Biochemist: The target is a bacterial DUF2188 domain-containing protein: MKRADLDTVLTHDGREWVVRADGIEARGADWGELDESLRRALAGSGRYAPGSRVRVFMGFDFETLPRWLRQYHYHYFNRWVEIRV

The starting antibody Fv is: VH: DVQLQESGPSLVKPSQTLSLTCSVTGDSDSGGDWSWIRKFPGNRLEYMGFVYDDGGTYYNPSLKSRISITRDTSKNQYYLDLNSVTTEDTATYYCANKSLRYWGQGTLVTVSA VL: DIVLTQSPATLSVTPGNSVSLSCRASQSVYSYLHWYQQKSHESPRLLIKYKFIRASGIPSRFSGSGSGTDFTLSINSVETEDFGMYFCQQNQNDLWTFGGGTKLEIK

This is the structural model for those sequences.
């Protein structure tokens, strides 16, 4: 039902969370740092006017699911985030 | 890296059970989840299902009444059983990891009287 | 079911030219759209995961783009080794589905 302004993929590389979209990458040790990093990346991209609200979908990458979480479906960790540029 | 190899009969009669084995080598990570996919004549691919390393399964709803995917952790083998086959089950069968990055070579199974 | 419709069914191209292959989803799959190549007598090979991320070892002439329903695989300067079948695949929901494929052949 929700429509995203930006569809992304969410992974964890063993040290931090990583969000990727076309031409954009953001990182953080936790989701708060990740979202602030994404805000800075969106602001710096020139693709969004200052003050814009960007609805971001973060689809969790199945390959990064830790073994102990394998009994949960990877969609369980999907995130919807609104970023104010 | 991981190597996957399908094995089993190449010919099965209608109404019988199609049984295939996937043997996995080179895998030192016990966290692999394994899938079965088939490719029909005419190049249509169908995802059949997977098994988790703990034995939990997911099956394509169109096959749910006929399919069973199991594993033997001691042999590093994974199995496909498809019951009550018809000629429409003729296809090349692949095993693969759950993310579909590593695939076996495929084995053609013909269902014919 | 999420139906993936690939077009065209066959695409003829002279090596060196660029092509775009289309995949349309019957409903949004967000970023959960992947591309595979299958050459004659080979197993499928993952090219692009999550719409735009090249899998390891995939040449940069392959790229992906699109929205939640309309996706494109682009091959810049097609090489002779690129001929074969191309499939899109979605895993947005529990029923993972493939497109019908596009055959890329020499003109």
């Amino acid at each position: 039902m929700k429509r995203a302004d930006l569809d992304t993929v969410l992974t964890h590389d063993g040290r931090e969370w990583v969000v990727r979209a076309d031409g954009i990458e953001a990182r953080g040790a936790d989701w708060g740092e990740l979202d602030e990093s994404l805000r800075r990346a969106l602001a710096g991209s020139g693709r969004y006017a200052p003050g814009s609200r960007v609805r971001v979908f973060m689809g969790f990458d199945f390959e990064t699911l830790p073994r102990w979480l394998r009994q949960y479906h990877y969609h369980y960790f999907n995130r919807w985030v609104e970023i104010r540029v | 890296d991981v190597q996957l190899q399908e094995s089993g009969p190449s010919l099965v009669k209608p109404s019988q059970t199609l049984s295939l084995t996937c043997s996995v080598t080179g895998d030192s990570d016990s966290g692999g989840d394994w899938s079965w996919i088939r490719k029909f004549p005419g190049n249509r691919l169908e995802y059949m299902g997977f098994v988790y390393d703990d034995g939990g399964t997911y099956y394509n709803p169109s096959l749910k009444s006929r399919i069973s995917i199991t594993r033997d952790t001691s042999k590093n083998q994974y199995y496909l059983d498809l019951n009550s086959v018809t000629t429409e089950d003729t296809a090349t069968y692949y095993c693969a990891n759950k993310s579909l990055r590593y695939w076996g070579q495929g084995t053609l199974v013909t269902v014919s009287a | 079911d999420i139906v993936l419709t690939q077009s065209p069914a066959t695409l003829s191209v002279t090596p060196g030219n660029s092509v775009s292959l289309s995949c349309r989803a019957s409903q949004s799959v967000y970023s959960y759209l992947h591309w595979y190549q299958q050459k004659s007598h080979e197993s499928p090979r993952l090219l692009i995961k999550y719409k735009f991320i090249r899998a390891s070892g995939i040449p940069s002439r392959f790229s992906g783009s699109g929205s939640g329903t309309d996706f494109t695989l682009s091959i810049n300067s097609v090489e002779t080794e690129d001929f074969g079948m191309y499939f899109c695949q979605q895993n947005q929901n529990d029923l993972w589905t493939f497109g019908g494929g596009t055959k890329l052949e020499i003109k």

Structural biologist: All structures and outcomes here are computed predictions, not measurements.

Biochemist: Number each chain sequentially, with H: for heavy, L: for light and no prefix for the target. What does H:K98R + H:S99N + L:Y32F + L:F52L do?

Structural biologist: It comes out behind the starting design, our reference, in the prediction. Originally, L:Y32 in CDR-L1 sits against F57, G59, Y74 and H75 and hydrogen-bonds to N78 and the F60 backbone. H:K98 meets F62, H:S99 hydrogen-bonds to E63, and L:F52 covers R20 and A21. The variant has no reliable pose, so the cause is unresolved.

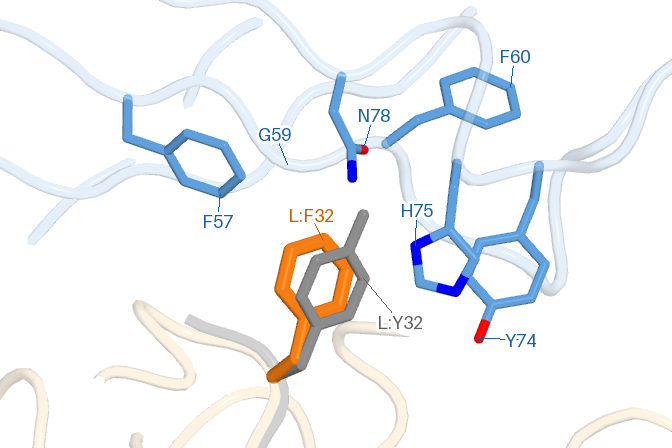
L:Y32F near F57, Y74 and N78, with the old side chain gray, the new orange and target residues blue. Each close-up shows one of several predicted models, with close polar atoms joined by dashes; the description keeps to bonds found in a majority of the models.

Biochemist: Next is H:D29E + H:R101K + L:Y32F + L:I53D.

Structural biologist: This also falls behind, with no dependable pose. In the reference, H:D29 has no lasting contact, H:R101 grazes E63, and L:I53 brushes V9 and R20. Both rounds remove the L:Y32 hydroxyl, but neither isolates that change.

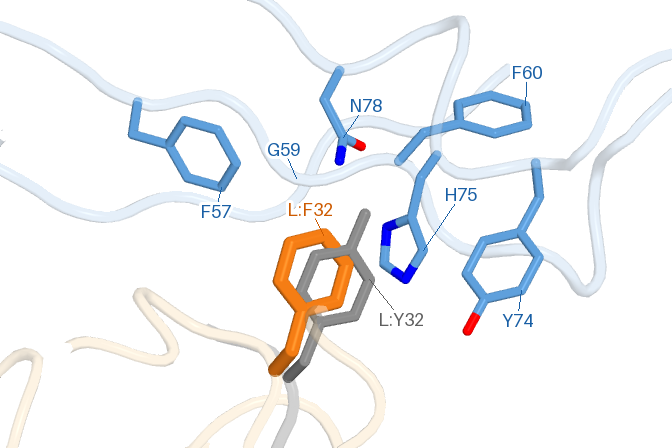
L:Y32F beside F57, G59, H75 and N78.

Biochemist: What about H:G31F + H:R101H + L:F52W + L:D94L?

Structural biologist: The prediction puts it behind. Tryptophan enlarges the CDR-L2 ring beside R20 and A21, while the other positions only skim R67, E63 and H73. The variant cannot be placed confidently, so crowding is just a guess.

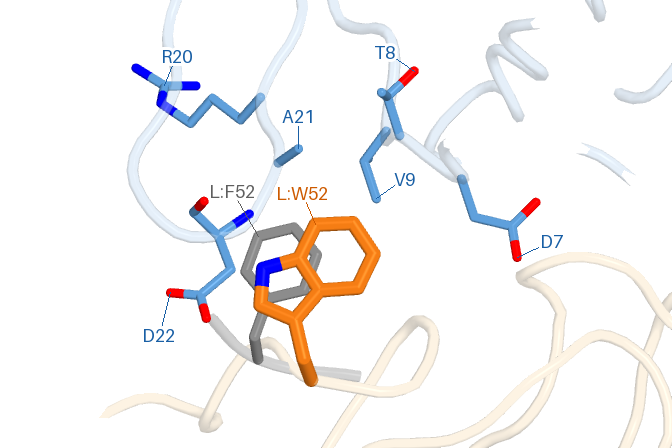
L:F52W near V9, R20 and A21.

Biochemist: And H:K98R + L:Y32N + L:N91S?

Structural biologist: Far behind, with an uncertain pose. Asparagine removes the ring against F57, and serine shortens L:N91, a CDR-L3 residue hydrogen-bonded to Y74 and H75. Smaller polar side chains may cover this aromatic patch poorly, though the change beside F62 could contribute.

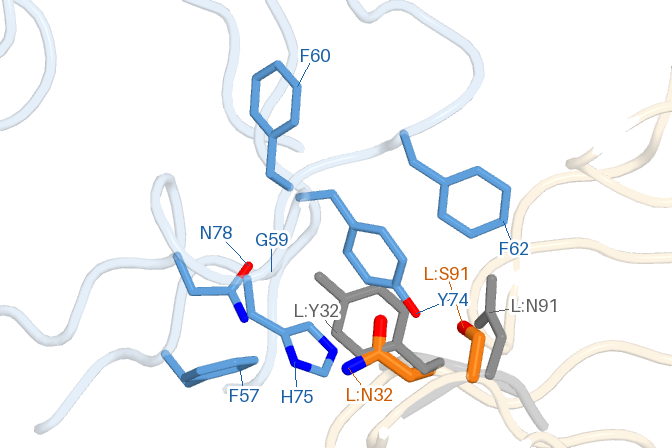
L:Y32N + L:N91S among F57, Y74 and H75.

Biochemist: How does H:D33N + L:I53V + L:Q92G + L:N93D fare?

Structural biologist: It comes out far behind, again without a trustworthy pose. L:Q92 bonds to H75 through its backbone, which glycine might loosen. The other positions have little or no contact, so the interface explains little.

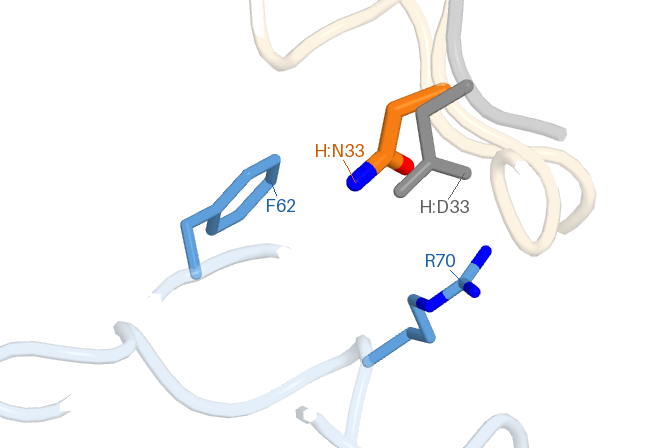
H:D33N, overlaid on the reference pose, near F62 and R70.

Biochemist: Then L:F52Y + L:N91F + L:D94Y?

Structural biologist: The reference stays ahead. Phenylalanine cannot make the side-chain hydrogen bond from L:N91 to Y74, and the tyrosines add bulk at positions near R20 and H73. With the pose undetermined, I cannot separate their effects.

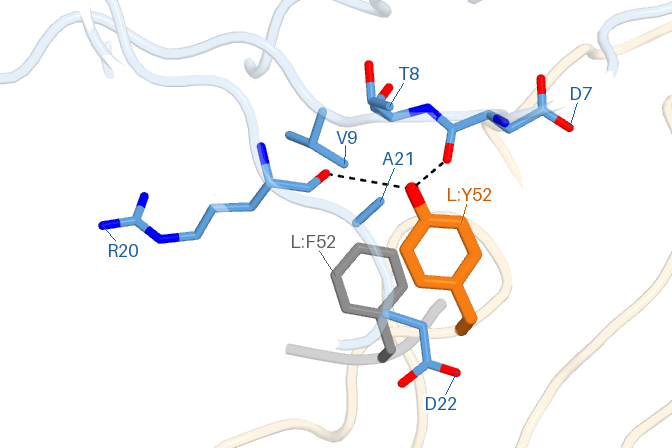
L:F52Y near V9, R20 and A21.

Biochemist: What happens with H:D33Y + L:Y30H + L:Y32L + L:Q92Y?

Structural biologist: It comes out ahead in the prediction and becomes the reference. In CDR-H1, H:Y33 reaches F62 and E63, where aspartate had no stable contact. L:H30 retains the packing on D7, F57 and W80 and adds a hydrogen bond to D7. L:L32 keeps F57 and G59 but gives up the tyrosine's other contacts, so that hydroxyl is dispensable here. L:Y92 keeps the backbone bond to H75 and adds a ring against F57. Elsewhere, H:D53 gains a salt bridge with R70. Nonpolar cover around F57 plausibly helps, but the credit is shared.

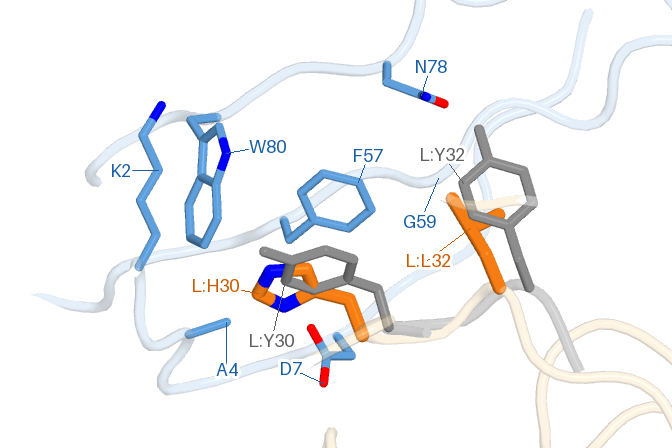
L:Y30H + L:Y32L beside D7, F57, G59 and W80.

Biochemist: From there, H:Y33G + H:Y58F + L:L32W + L:Y92D?

Structural biologist: That lands far behind, with no credible pose. Glycine removes the ring on F62 and E63, tryptophan puts bulk beside G59, and aspartate brings charge to the hydrophobic F57. Any of these might hurt, while H:Y58 only grazes H73 and Y74.

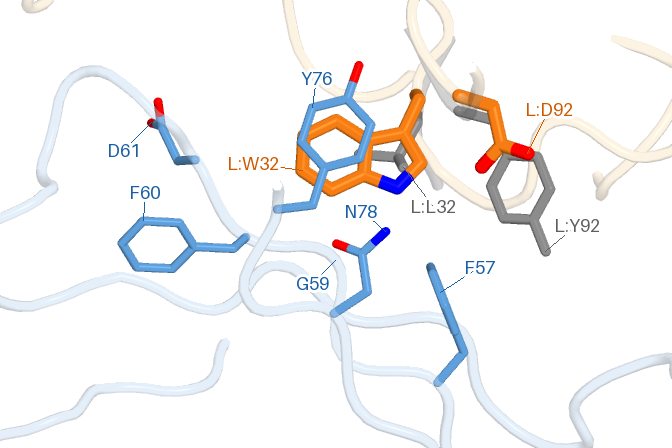
L:L32W + L:Y92D near F57, G59 and N78.

Biochemist: What of H:G32N + L:S31V + L:F52Y?

Structural biologist: The prediction places it ahead, making it the new reference. L:V31 trades serine's hydrogen bond to the T8 backbone for packing along D7, T8 and V9, a strand that may suit a small hydrophobic side chain. L:Y52 keeps V9 but loses A21, and H:N32 just reaches R70, where glycine had no steady partner. The pose also shifts, moving H:Y33 from F62 and E63 to Y74, so no single mutation accounts for the gain.

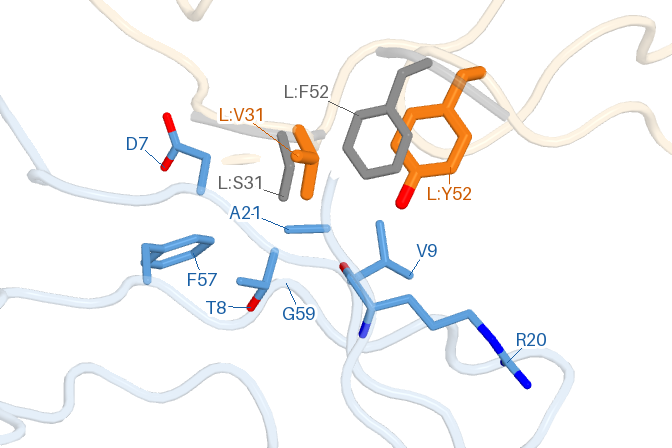
L:S31V + L:F52Y along D7, T8 and V9.

Biochemist: Next, H:D29P + H:Y33S.

Structural biologist: It comes out level, so the reference stays. Proline loses the backbone hydrogen bond from H:D29 to R70, and serine leaves Y74. Meanwhile H:D27 forms a salt bridge with R70 and H:Y52 moves against Y74, which may compensate.

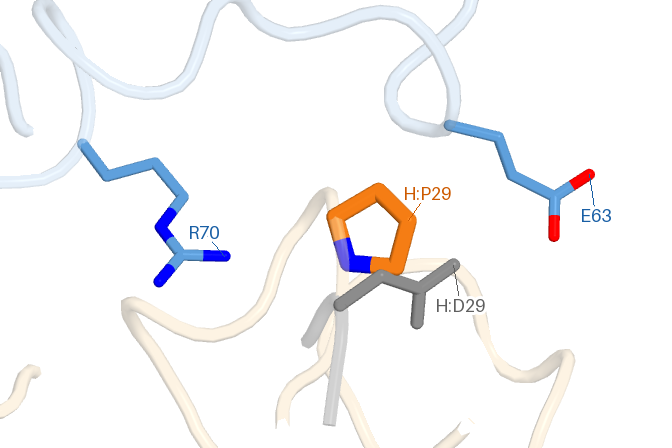
H:D29P near E63 and R70.

Biochemist: And H:Y52K + H:K98Y?

Structural biologist: Neither ahead nor behind, so neither mutation is kept. In CDR-H2, lysine exchanges tyrosine's packing and hydrogen bond with H73 for a bond to the Q71 backbone. In CDR-H3, H:Y98 keeps F62 and adds packing and a hydrogen bond with R70. Gains and losses may cancel.

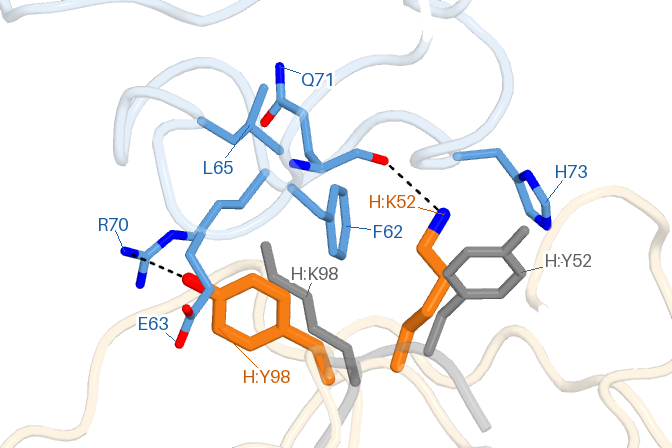
H:K98Y + H:Y52K around F62, R70, Q71 and H73.

Biochemist: How about H:D29I + L:D94L?

Structural biologist: In the prediction, it trails the reference. Isoleucine loses the backbone bond to R70, and L:94 has no stable contact before or after. The proline variant lost that bond too yet stayed level, so the contacts don't settle it. Exposing hydrophobic side chains without partners may be the cost.

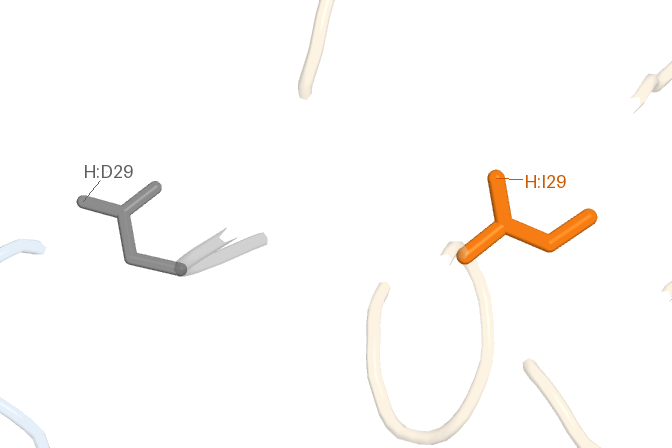
H:D29I, with the old binder overlaid on the new pose and no target residue close enough to draw.

Biochemist: What does H:G31D + H:D53Y give?

Structural biologist: It comes out ahead and takes over as the reference. Neither position has a steady contact beforehand. Now the H:D31 backbone hydrogen-bonds to R70, and H:Y53 lies against R70 and Q71. A ring can rest along arginine's long side chain, so together they may hold this target loop better.

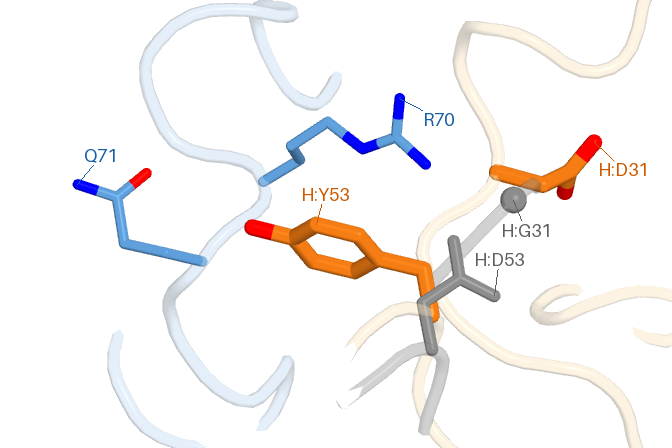
H:D53Y + H:G31D beside R70 and Q71.

Biochemist: Then H:Y53D + L:H30Y + L:Y92Q?

Structural biologist: These reversions come out far behind in the prediction. H:D53 forms a salt bridge with R70 but gives up the packing on R70 and Q71. L:Y30 keeps F57 and W80, but swaps D7 for a hydrogen bond to the K2 backbone. L:Q92 no longer reaches F57. The new polar contacts apparently cannot repay these losses.

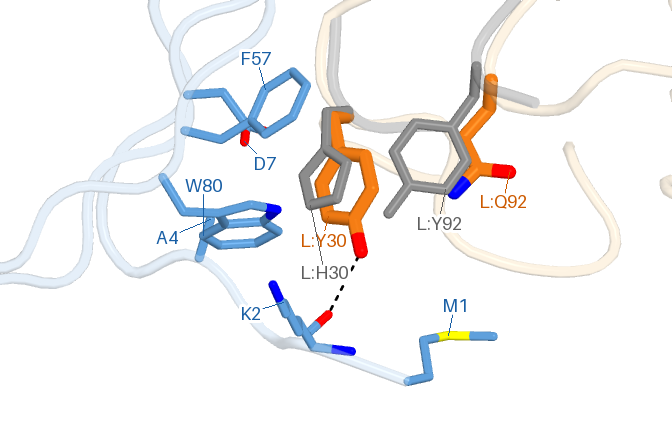
L:H30Y + L:Y92Q near K2, D7, F57 and W80.

Biochemist: And H:Y33D + H:Y53D + L:H30Y?

Structural biologist: Far behind as well. H:D33 leaves Y74, L:Y30 loses D7, and H:D53 trades its packing for salt bridges with R67 and R70. The pose shifts, pulling H:D29 and H:N32 off R70 and bringing H:D31 near the like-charged E63. Both rounds pair H:Y53D with L:H30Y, which casts suspicion on the pair without separating them.

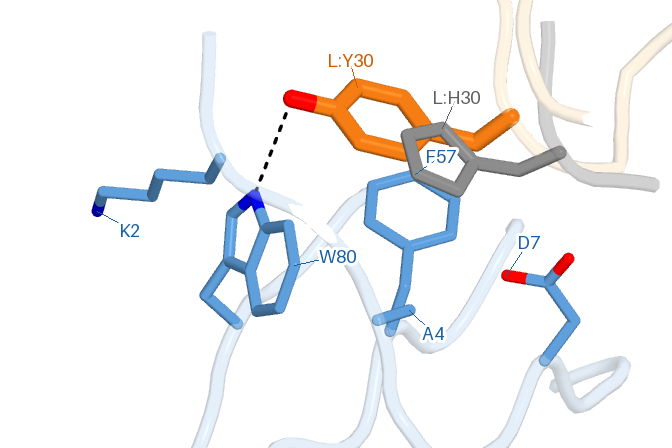
L:H30Y near D7, F57 and W80.

Biochemist: Which design is best overall?

Structural biologist: The one from round thirteen, far ahead of the start and with a confidently predicted interface. It carries H:G31D + H:G32N + H:D33Y + H:D53Y + L:Y30H + L:S31V + L:Y32L + L:F52Y + L:Q92Y.

Its sequence is: VH: DVQLQESGPSLVKPSQTLSLTCSVTGDSDSDNYWSWIRKFPGNRLEYMGFVYYDGGTYYNPSLKSRISITRDTSKNQYYLDLNSVTTEDTATYYCANKSLRYWGQGTLVTVSA VL: DIVLTQSPATLSVTPGNSVSLSCRASQSVHVLLHWYQQKSHESPRLLIKYKYIRASGIPSRFSGSGSGTDFTLSINSVETEDFGMYFCQQNYNDLWTFGGGTKLEIK

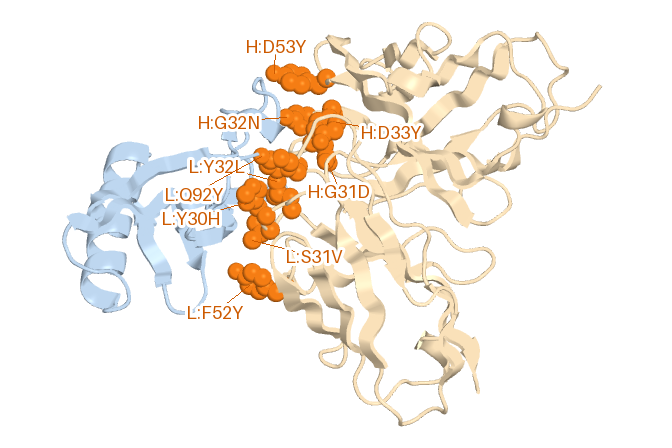
The final complex, with the target pale blue, the binder pale orange and side chains that differ from the start as orange spheres.

Biochemist: So what does this target want from a binder?

Structural biologist: The predictions favor close, largely nonpolar cover of F57 and the D7 to V9 strand. That means leucine at L:32, tyrosine at L:92, valine at L:31, and histidine at L:30, which both packs and hydrogen-bonds to D7.

At the R70 loop, they favor tyrosine at H:53, with hydrogen bonds from H:D29, H:D31 and H:N32. Retained residues supply much of the rest: L:Y50 lies along F60 and D61, L:W96 meets Y74, and L:K49 and H:R101 bring positive charge to the acidic D61 and E63 patch. H:33, H:52 and H:98 appear more tolerant, at least in the pairs tried.

They disfavor combinations that put small polar or acidic residues against F57, add hydrophobic side chains with nothing to touch, or trade ring packing on R70 for salt bridges. Because every round changes several residues, these are inferences about combinations rather than rules for single positions.